Q: The target is a restriction endonuclease from Pseudomonadota: MPKKNTNARYRTEAFERQNGRCIYCDAQMWLGGALAQRAFGEAHGIRPRAARAFKATAEHLVPRQNGGRTDRDNIAAACRLCNMRRHRRKWQLTPEQFRAHVQRRLAAGRWR

The starting binder is a nanobody, numbered sequentially along its chain: QVQLQESGGGSVQAGGSLRLSCVASGSLAGLSIVDWYRQAPGKQRELVAGILRSGDTDYGDFVKGRFTISRDNAKNTVYLQMDSLKPEDTAVYYCAAQQYWRDGPTLLYWGHGTQVTVSS

Modelled complex:
């Protein structure tokens, strides 16, 4: 489902602005395919399957279902886990609210 | 800081071969992975091949054995040997690299790209 590469382009720009860290959990992320997933896992001492959660994704700050557009100001980089969990909620939190939620869960040892 | 520079692009007829080079200005051994991507006009950038510091490689499904990625640490260079070229391989080819750290930022580097044109 790529959209003329704008999601991936803006995700990559955000990734660079964010120094490779997720906007929500601050974890380091990776880009690319299965080989990058494996290399990231090795660098962090985790199995490749566990490294999948850290893949950088295009995070719509205002979700498309709420009228959010795919533009540079609406796309951040979030790890796959945080992106997935935010967008599975019935009632989505704002980016700021979701970040606070994630940080509370991490402090309790209950996010990953 | 690492800079990446591609070279070796050009025009060839279908069935021909080209060898692309990606030279790193810093130590190639410090990069966790080097990838080749390609992008044709109006199309999505796609992963072509990757190589780890260990030498392990992987390829996009469309490669089907036609391309070979390799590295030469002494020359700080990663190569993409492209054989049996088809017109659909026409694209700008980009070298990209990532450096991972246990306790540091993920660093991402891109080259400027080199044009490959395959005529029928």
């Amino acid at each position: 489902m790529p959209k003329k590469n704008t999601n991936a382009r803006y995700r990559t720009e955000a990734f660079e602005r964010q120094n490779g860290r997720c906007i929500y959990c601050d974890a380091q992320m990776w880009l690319g395919g299965a080989l990058a997933q494996r290399a990231f896992g090795e660098a962090h001492g985790i199995r490749p399957r566990a490294a999948r959660a850290f893949k950088a994704t295009a995070e719509h700050l205002v979700p498309r279902q709420n009228g959010g557009r795919t533009d540079r100001d609406n796309i951040a980089a979030a790890c796959r886990l945080c992106n997935m969990r935010r967008h599975r909620r019935k009632w989505q939190l704002t980016p700021e609210q979701f970040r606070a939620h994630v940080q509370r869960r991490l402090a309790a040892g209950r996010w990953r | 800081q690492v800079q990446l520079q591609e070279s070796g692009g050009g025009s060839v007829q279908a069935g021909g071969s080209l060898r692309l080079s990606c030279v790193a200005s810093g130590s190639l051994a410090g990069l966790s992975i080097v990838d080749w991507y390609r992008q044709a006009p109006g199309k999505q950038r796609e992963l072509v091949a990757g190589i780890l510091r260990s030498g392990d490689t992987d390829y996009g499904d469309f490669v089907k054995g036609r391309f070979t990625i390799s590295r030469d640490n002494a020359k700080n260079t990663v190569y993409l040997q492209m054989d049996s070229l088809k017109p659909e391989d026409t694209a700008v080819y980009y070298c990209a690299a990532q450096q991972y750290w246990r306790d540091g930022p993920t660093l991402l580097y891109w080259g400027h790209g080199t044009q490959v044109t395959v005529s029928s």

A: Every structure and every effect on binding here is a computer prediction, not a measurement.

Q: The first candidate has D to V at position 56, in CDR2, where the binder's aspartate forms a salt bridge with target R38. Will the target be bound less tightly?

A: No, about equally tightly in the prediction, so the starting design remains the incumbent. V56 rests against R38, and that nonpolar contact may offset the lost charge pair.

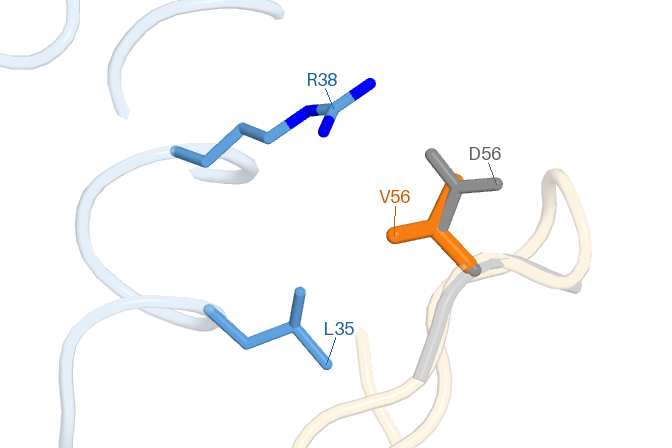
D to V at position 56, with the old side chain gray, the new one orange and target L35 and R38 blue. Each close-up shows one of several predicted models, with close polar atoms joined by dashes; a bond that most other predictions lack is treated as absent in the text.

Q: In CDR3, T106 sits against target F15 and hydrogen-bonds to the backbone of M29. Should I expect T to M at position 106 to boost binding?

A: No, expect a steep decline. Methionine reaches target F15, G20 and Q28, but has no hydroxyl for the M29 bond, and binder L108 loses target L31. Extra bulk seems a poor substitute for that bond.

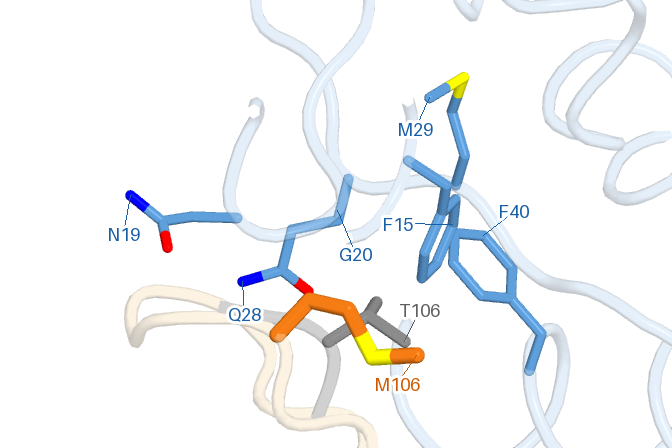
T to M at position 106, near target F15, G20, Q28 and M29.

Q: Take G to Y at position 50, which grazes target L35, plus T to V at position 106, the partner of target F15 and M29. Good idea or bad idea for binding?

A: Bad idea; predicted binding drops sharply, and the nanobody has no reliable placement. Valine keeps threonine's shape without its hydroxyl, and tyrosine may crowd a space that suited glycine. Either could be responsible.

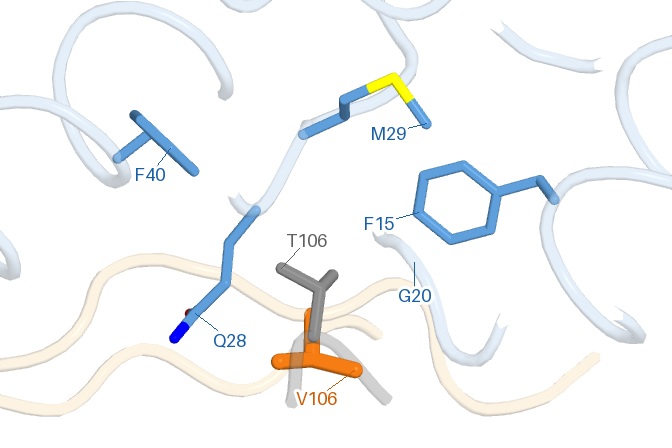
T to V at position 106, overlaid on the earlier design's pose beside target F15 and M29.

Q: Binder P105 only brushes target N19, R21 and Q28. Is P to S at position 105 an upgrade over the incumbent?

A: Yes, it's a predicted upgrade and becomes the incumbent. The backbone of S105 bonds to target Q28, taking over from binder G104, and that of binder D103 bonds to target R21. Removing proline frees a backbone NH and may let the loop settle differently. Elsewhere, binder L52 gains target A39, L108 loses target L31, and D56 lies near the like charge of target E42.

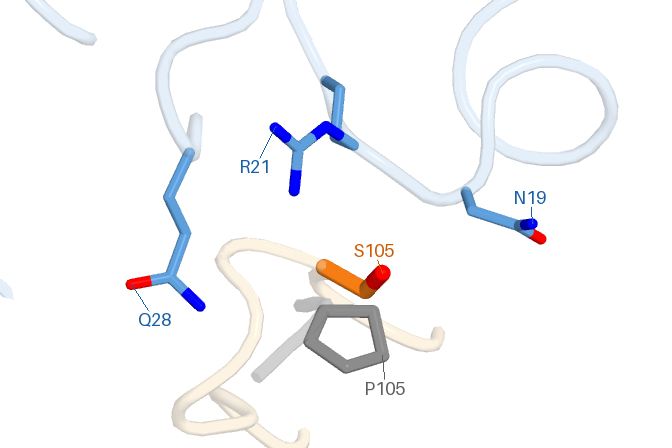
P to S at position 105, with target N19, R21 and Q28.

Q: Binder Y100 lies against target W30, A39 and F40, and D103 has that backbone bond to R21. Will the target be bound less tightly after Y to F at position 100 and D to Y at position 103?

A: No, about as tightly by the prediction, so the incumbent stays. F100 keeps the same partners, suggesting the tyrosine hydroxyl is dispensable. Y103 only skims target Q28. Backbone bonds shift, perhaps evening out: binder G104 takes over those to R21 and Q28, and W101 gains one to target H44.

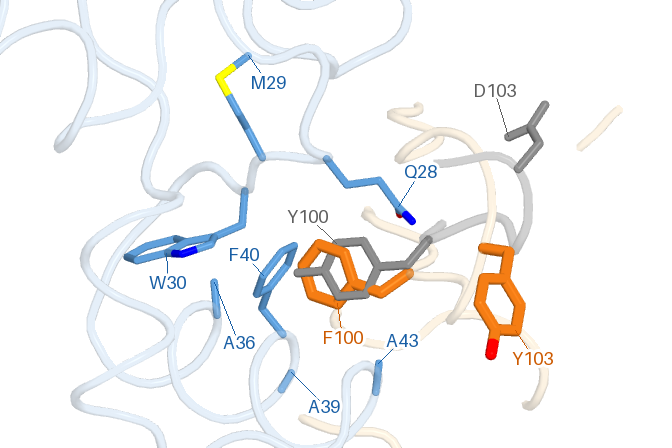
Y to F at position 100 and D to Y at position 103, with target Q28, W30, A39 and F40.

Q: Besides its F15 and M29 contacts, the incumbent's T106 pairs backbone to backbone with target N19 and G20, while L108 leans on target F15 and E16. Should I expect a boost from T to I at position 106 with L to I at position 108?

A: No, expect a large decline. No dependable bound arrangement emerges. Losing the threonine hydroxyl is a plausible cause, though the altered branching at 108 could contribute.

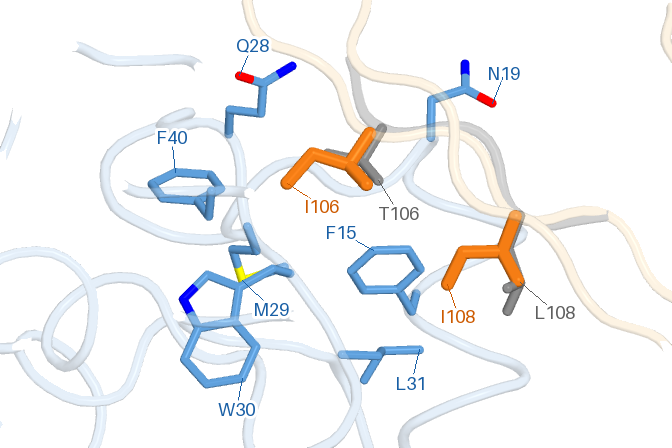
T to I at position 106 and L to I at position 108, overlaid on the earlier design's pose near target F15, M29 and L31.

Q: What about I to S at position 51, which scarcely meets target L35, with T to S at position 106, against target F15 and M29? Good idea or bad?

A: Bad idea; computed binding falls a long way, and the pose is uncertain. Serine keeps a hydroxyl, so threonine's methyl may matter too, by orienting it or filling space. But position 51 usually faces a nanobody's core, and serine there could unsettle CDR2.

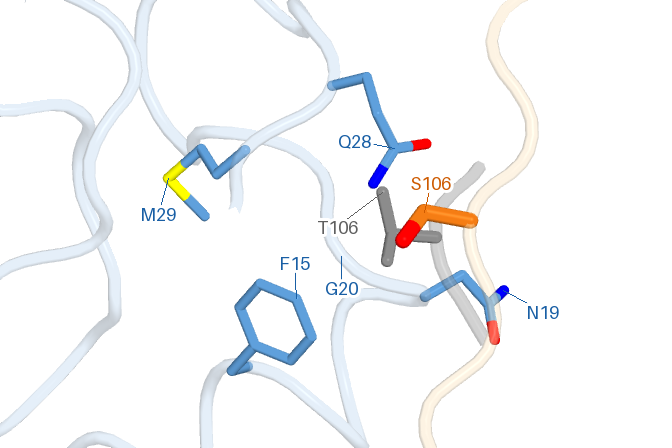
T to S at position 106, with target F15, N19, G20 and M29.

Q: Binder D58 contacts target L35, and Y100 contacts target W30, A39 and F40. Is D to G at position 58 with Y to F at position 100 an upgrade?

A: Yes, a predicted upgrade, and both replacements are carried forward. G58 hardly reaches L35, F100 adds target Q28 to its partners, and T106 loses its backbone bond to target G20. Removing polar groups beside nonpolar target residues may help, but neither replacement can be credited alone.

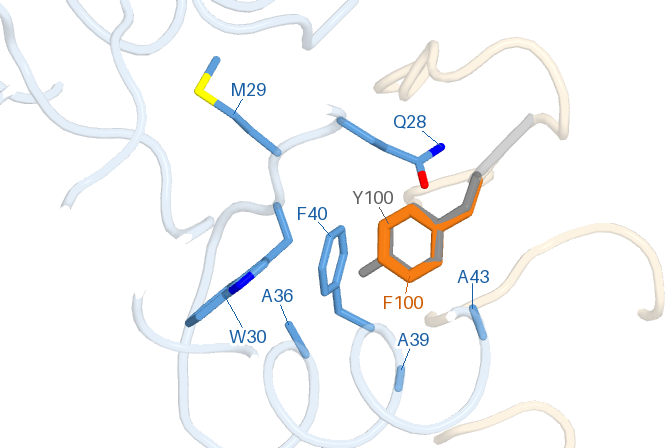
Y to F at position 100, with target Q28, W30, A39 and F40.

Q: Binder D56 sits near target E42, and the backbone of W101 bonds to target Q28. Will binding be less tight after D to V at position 56 and W to R at position 101?

A: No, it is predicted to be tighter, and this becomes the incumbent. V56 lies against target R38, and R101 keeps the backbone bond. Binder S105 gains target N19, while F100 loses Q28. Relief of repulsion from E42 is plausible, but valine alone makes little difference in the starting design, so the arginine or the changed surroundings may matter.

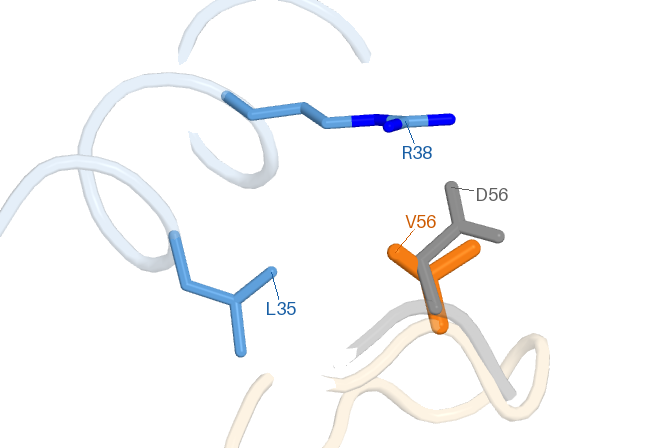
D to V at position 56, with target L35 and R38.

Q: Should I expect F to G at position 100, where the ring meets target W30, A39 and F40, to boost binding?

A: No, expect a severe decline. Glycine leaves just a faint touch on target Q28. The ring probably supplies important burial of that hydrophobic patch.

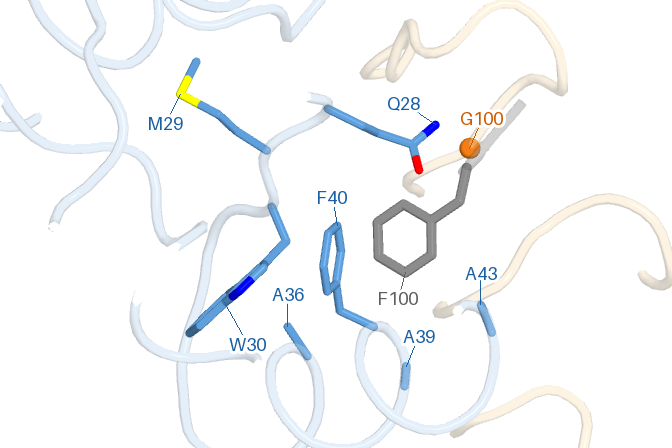
F to G at position 100, with target Q28, W30, A39 and F40.

Q: R101 has its backbone bond to target Q28, and T106 engages target F15, N19 and M29. R to N at position 101 with T to M at position 106: good idea or bad?

A: Bad idea; modelled binding drops heavily. N101 has no lasting target contact. M106 touches F15 and Q28 and makes a backbone bond to Q28, but the N19 and M29 bonds disappear, as does binder D103's bond to target R21. New contacts elsewhere apparently cannot compensate. Given its earlier result alone, methionine is the likelier cause.

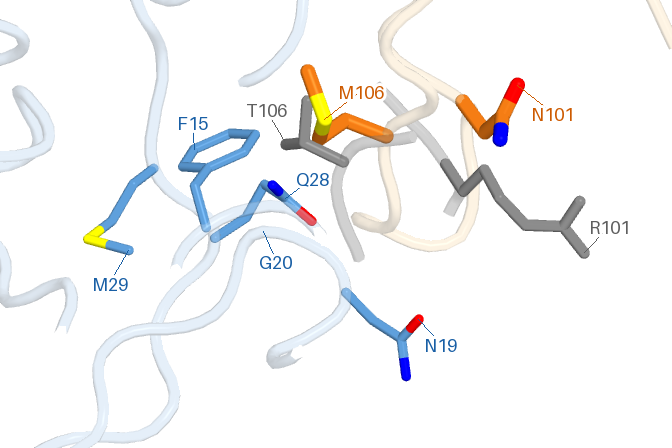
R to N at position 101 and T to M at position 106, with target F15, N19, Q28 and M29.

Q: Binder G50 is just within reach of target L35, as G104 is of target R21, A27 and Q28. Is G to L at position 50 with G to K at position 104 an upgrade?

A: No, it's a major predicted downgrade. L50 meets L35, but binder I33 and L52 lose it, and V56 loses target R38, so leucine may displace its neighbors. K104 only grazes R21 and Q28, and its positive charge may be unwelcome beside the arginine.

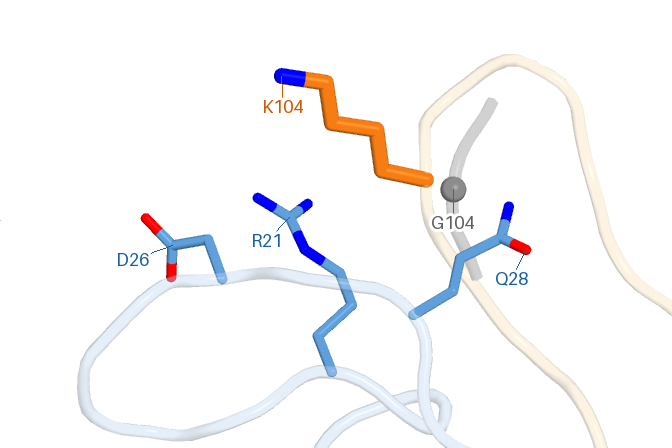
G to K at position 104, with target R21, D26 and Q28.

Q: In CDR1, I33 rests on target L35 and A36. Will the target be bound less tightly after I to S at position 33?

A: Yes, less tightly, the prediction says. S33 makes no consistent contact, and binder W110 loses a hydrogen bond to target E16. A small polar side chain probably leaves this nonpolar stretch of helix uncovered.

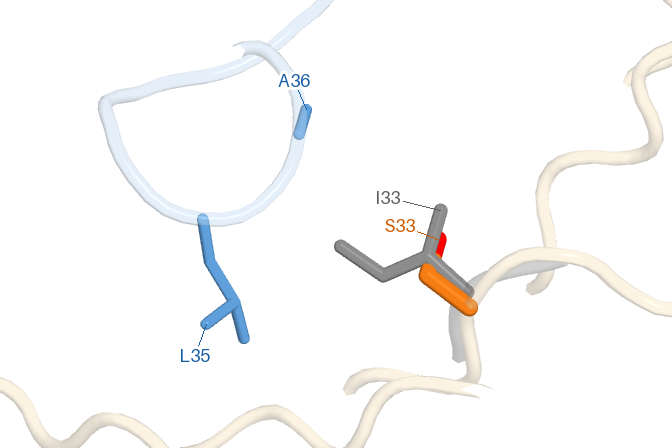
I to S at position 33, with target L35 and A36.

Q: Should I expect a boost from G to L at position 30, which has no stable target contact, together with I to V at position 33, on target L35 and A36?

A: No, expect little change, so the incumbent stays. L30 finds no regular partner either. V33 loses L35 but holds A36, which suggests a smaller hydrophobic residue can suffice.

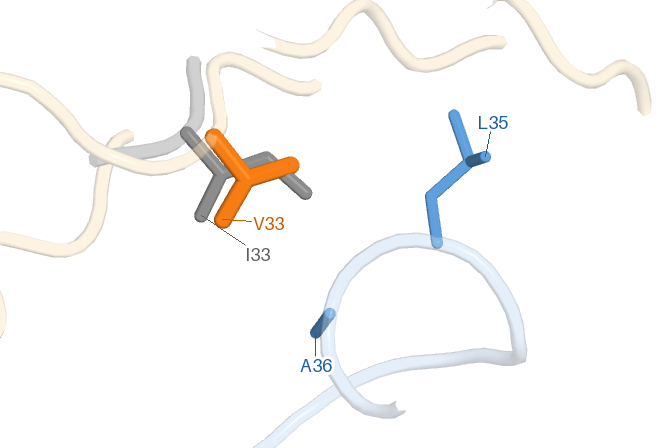
I to V at position 33, with target L35 and A36.

Q: T to W at position 106, where threonine touches target F15 and bonds to N19 and M29: good idea or bad?

A: Bad idea; predicted binding is far weaker, with no trustworthy pose to inspect. Tryptophan is probably too large and cannot reproduce the hydroxyl's bond.

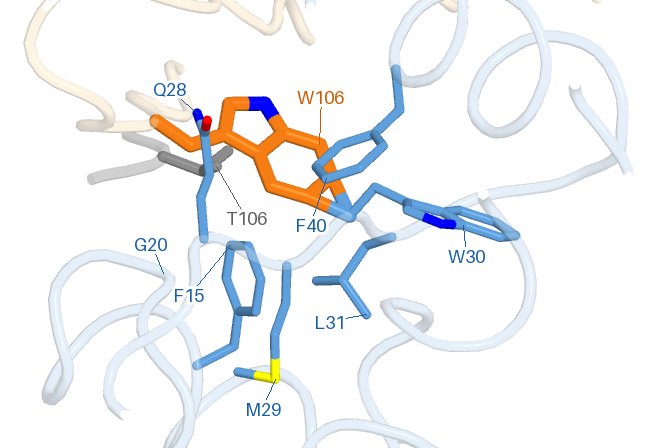
T to W at position 106, with target F15, Q28, M29 and F40.

Q: F100 covers target W30, A39 and F40, while G104 lightly touches target R21, A27 and Q28. Is F to L at position 100 with G to Q at position 104 an upgrade?

A: No, it's a predicted downgrade. L100 keeps A39 and F40 but loses W30. The backbone of Q104 bonds to R21 and Q28, while binder S105 loses its Q28 bond. The missing aromatic contact may outweigh the gains, though the two effects cannot be separated.

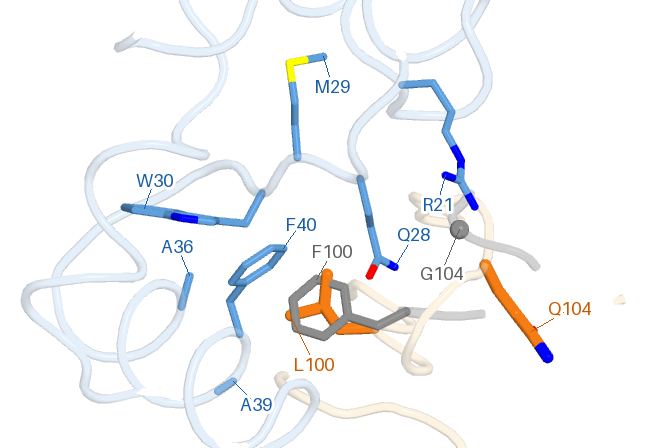
F to L at position 100 and G to Q at position 104, with target R21, Q28, W30 and F40.

Q: Which design comes out best overall?

A: It carries D to V at position 56, D to G at position 58, Y to F at position 100, W to R at position 101 and P to S at position 105. Its predicted binding is far better than the starting design's, and its interface is modelled with confidence.

Its sequence is: QVQLQESGGGSVQAGGSLRLSCVASGSLAGLSIVDWYRQAPGKQRELVAGILRSGVTGYGDFVKGRFTISRDNAKNTVYLQMDSLKPEDTAVYYCAAQQFRRDGSTLLYWGHGTQVTVSS

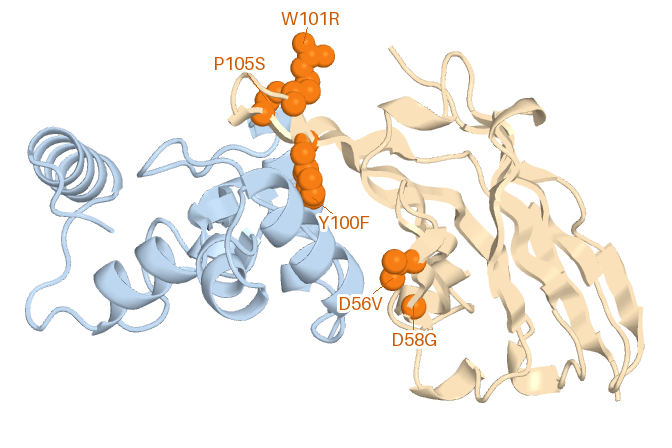
The whole final complex, with the target pale blue, the binder pale orange and side chains that differ from the start as orange spheres.

Q: What does this target want from a binder?

A: The predictions favor a CDR3 that combines hydrogen bonds with nonpolar packing. They prefer threonine at 106, against target F15 and bonded to the M29 backbone, and an aromatic ring at 100, over target W30, A39 and F40. Serine beats proline at 105, in a stretch whose backbone bonds to target R21 and Q28. Binder Q98 holds target L31, and L108 covers target F15 and E16.

Along the target helix from L35 to A39, they favor hydrophobic side chains: isoleucine or perhaps valine at 33, alongside L52 and V56. The best design also drops the negative charges at 56 and 58, though each gain comes with a second replacement.

They argue against replacing T106, removing the ring at 100 or putting a small polar residue at 33. Bulk at 50 also looks risky, although that evidence comes only from paired replacements.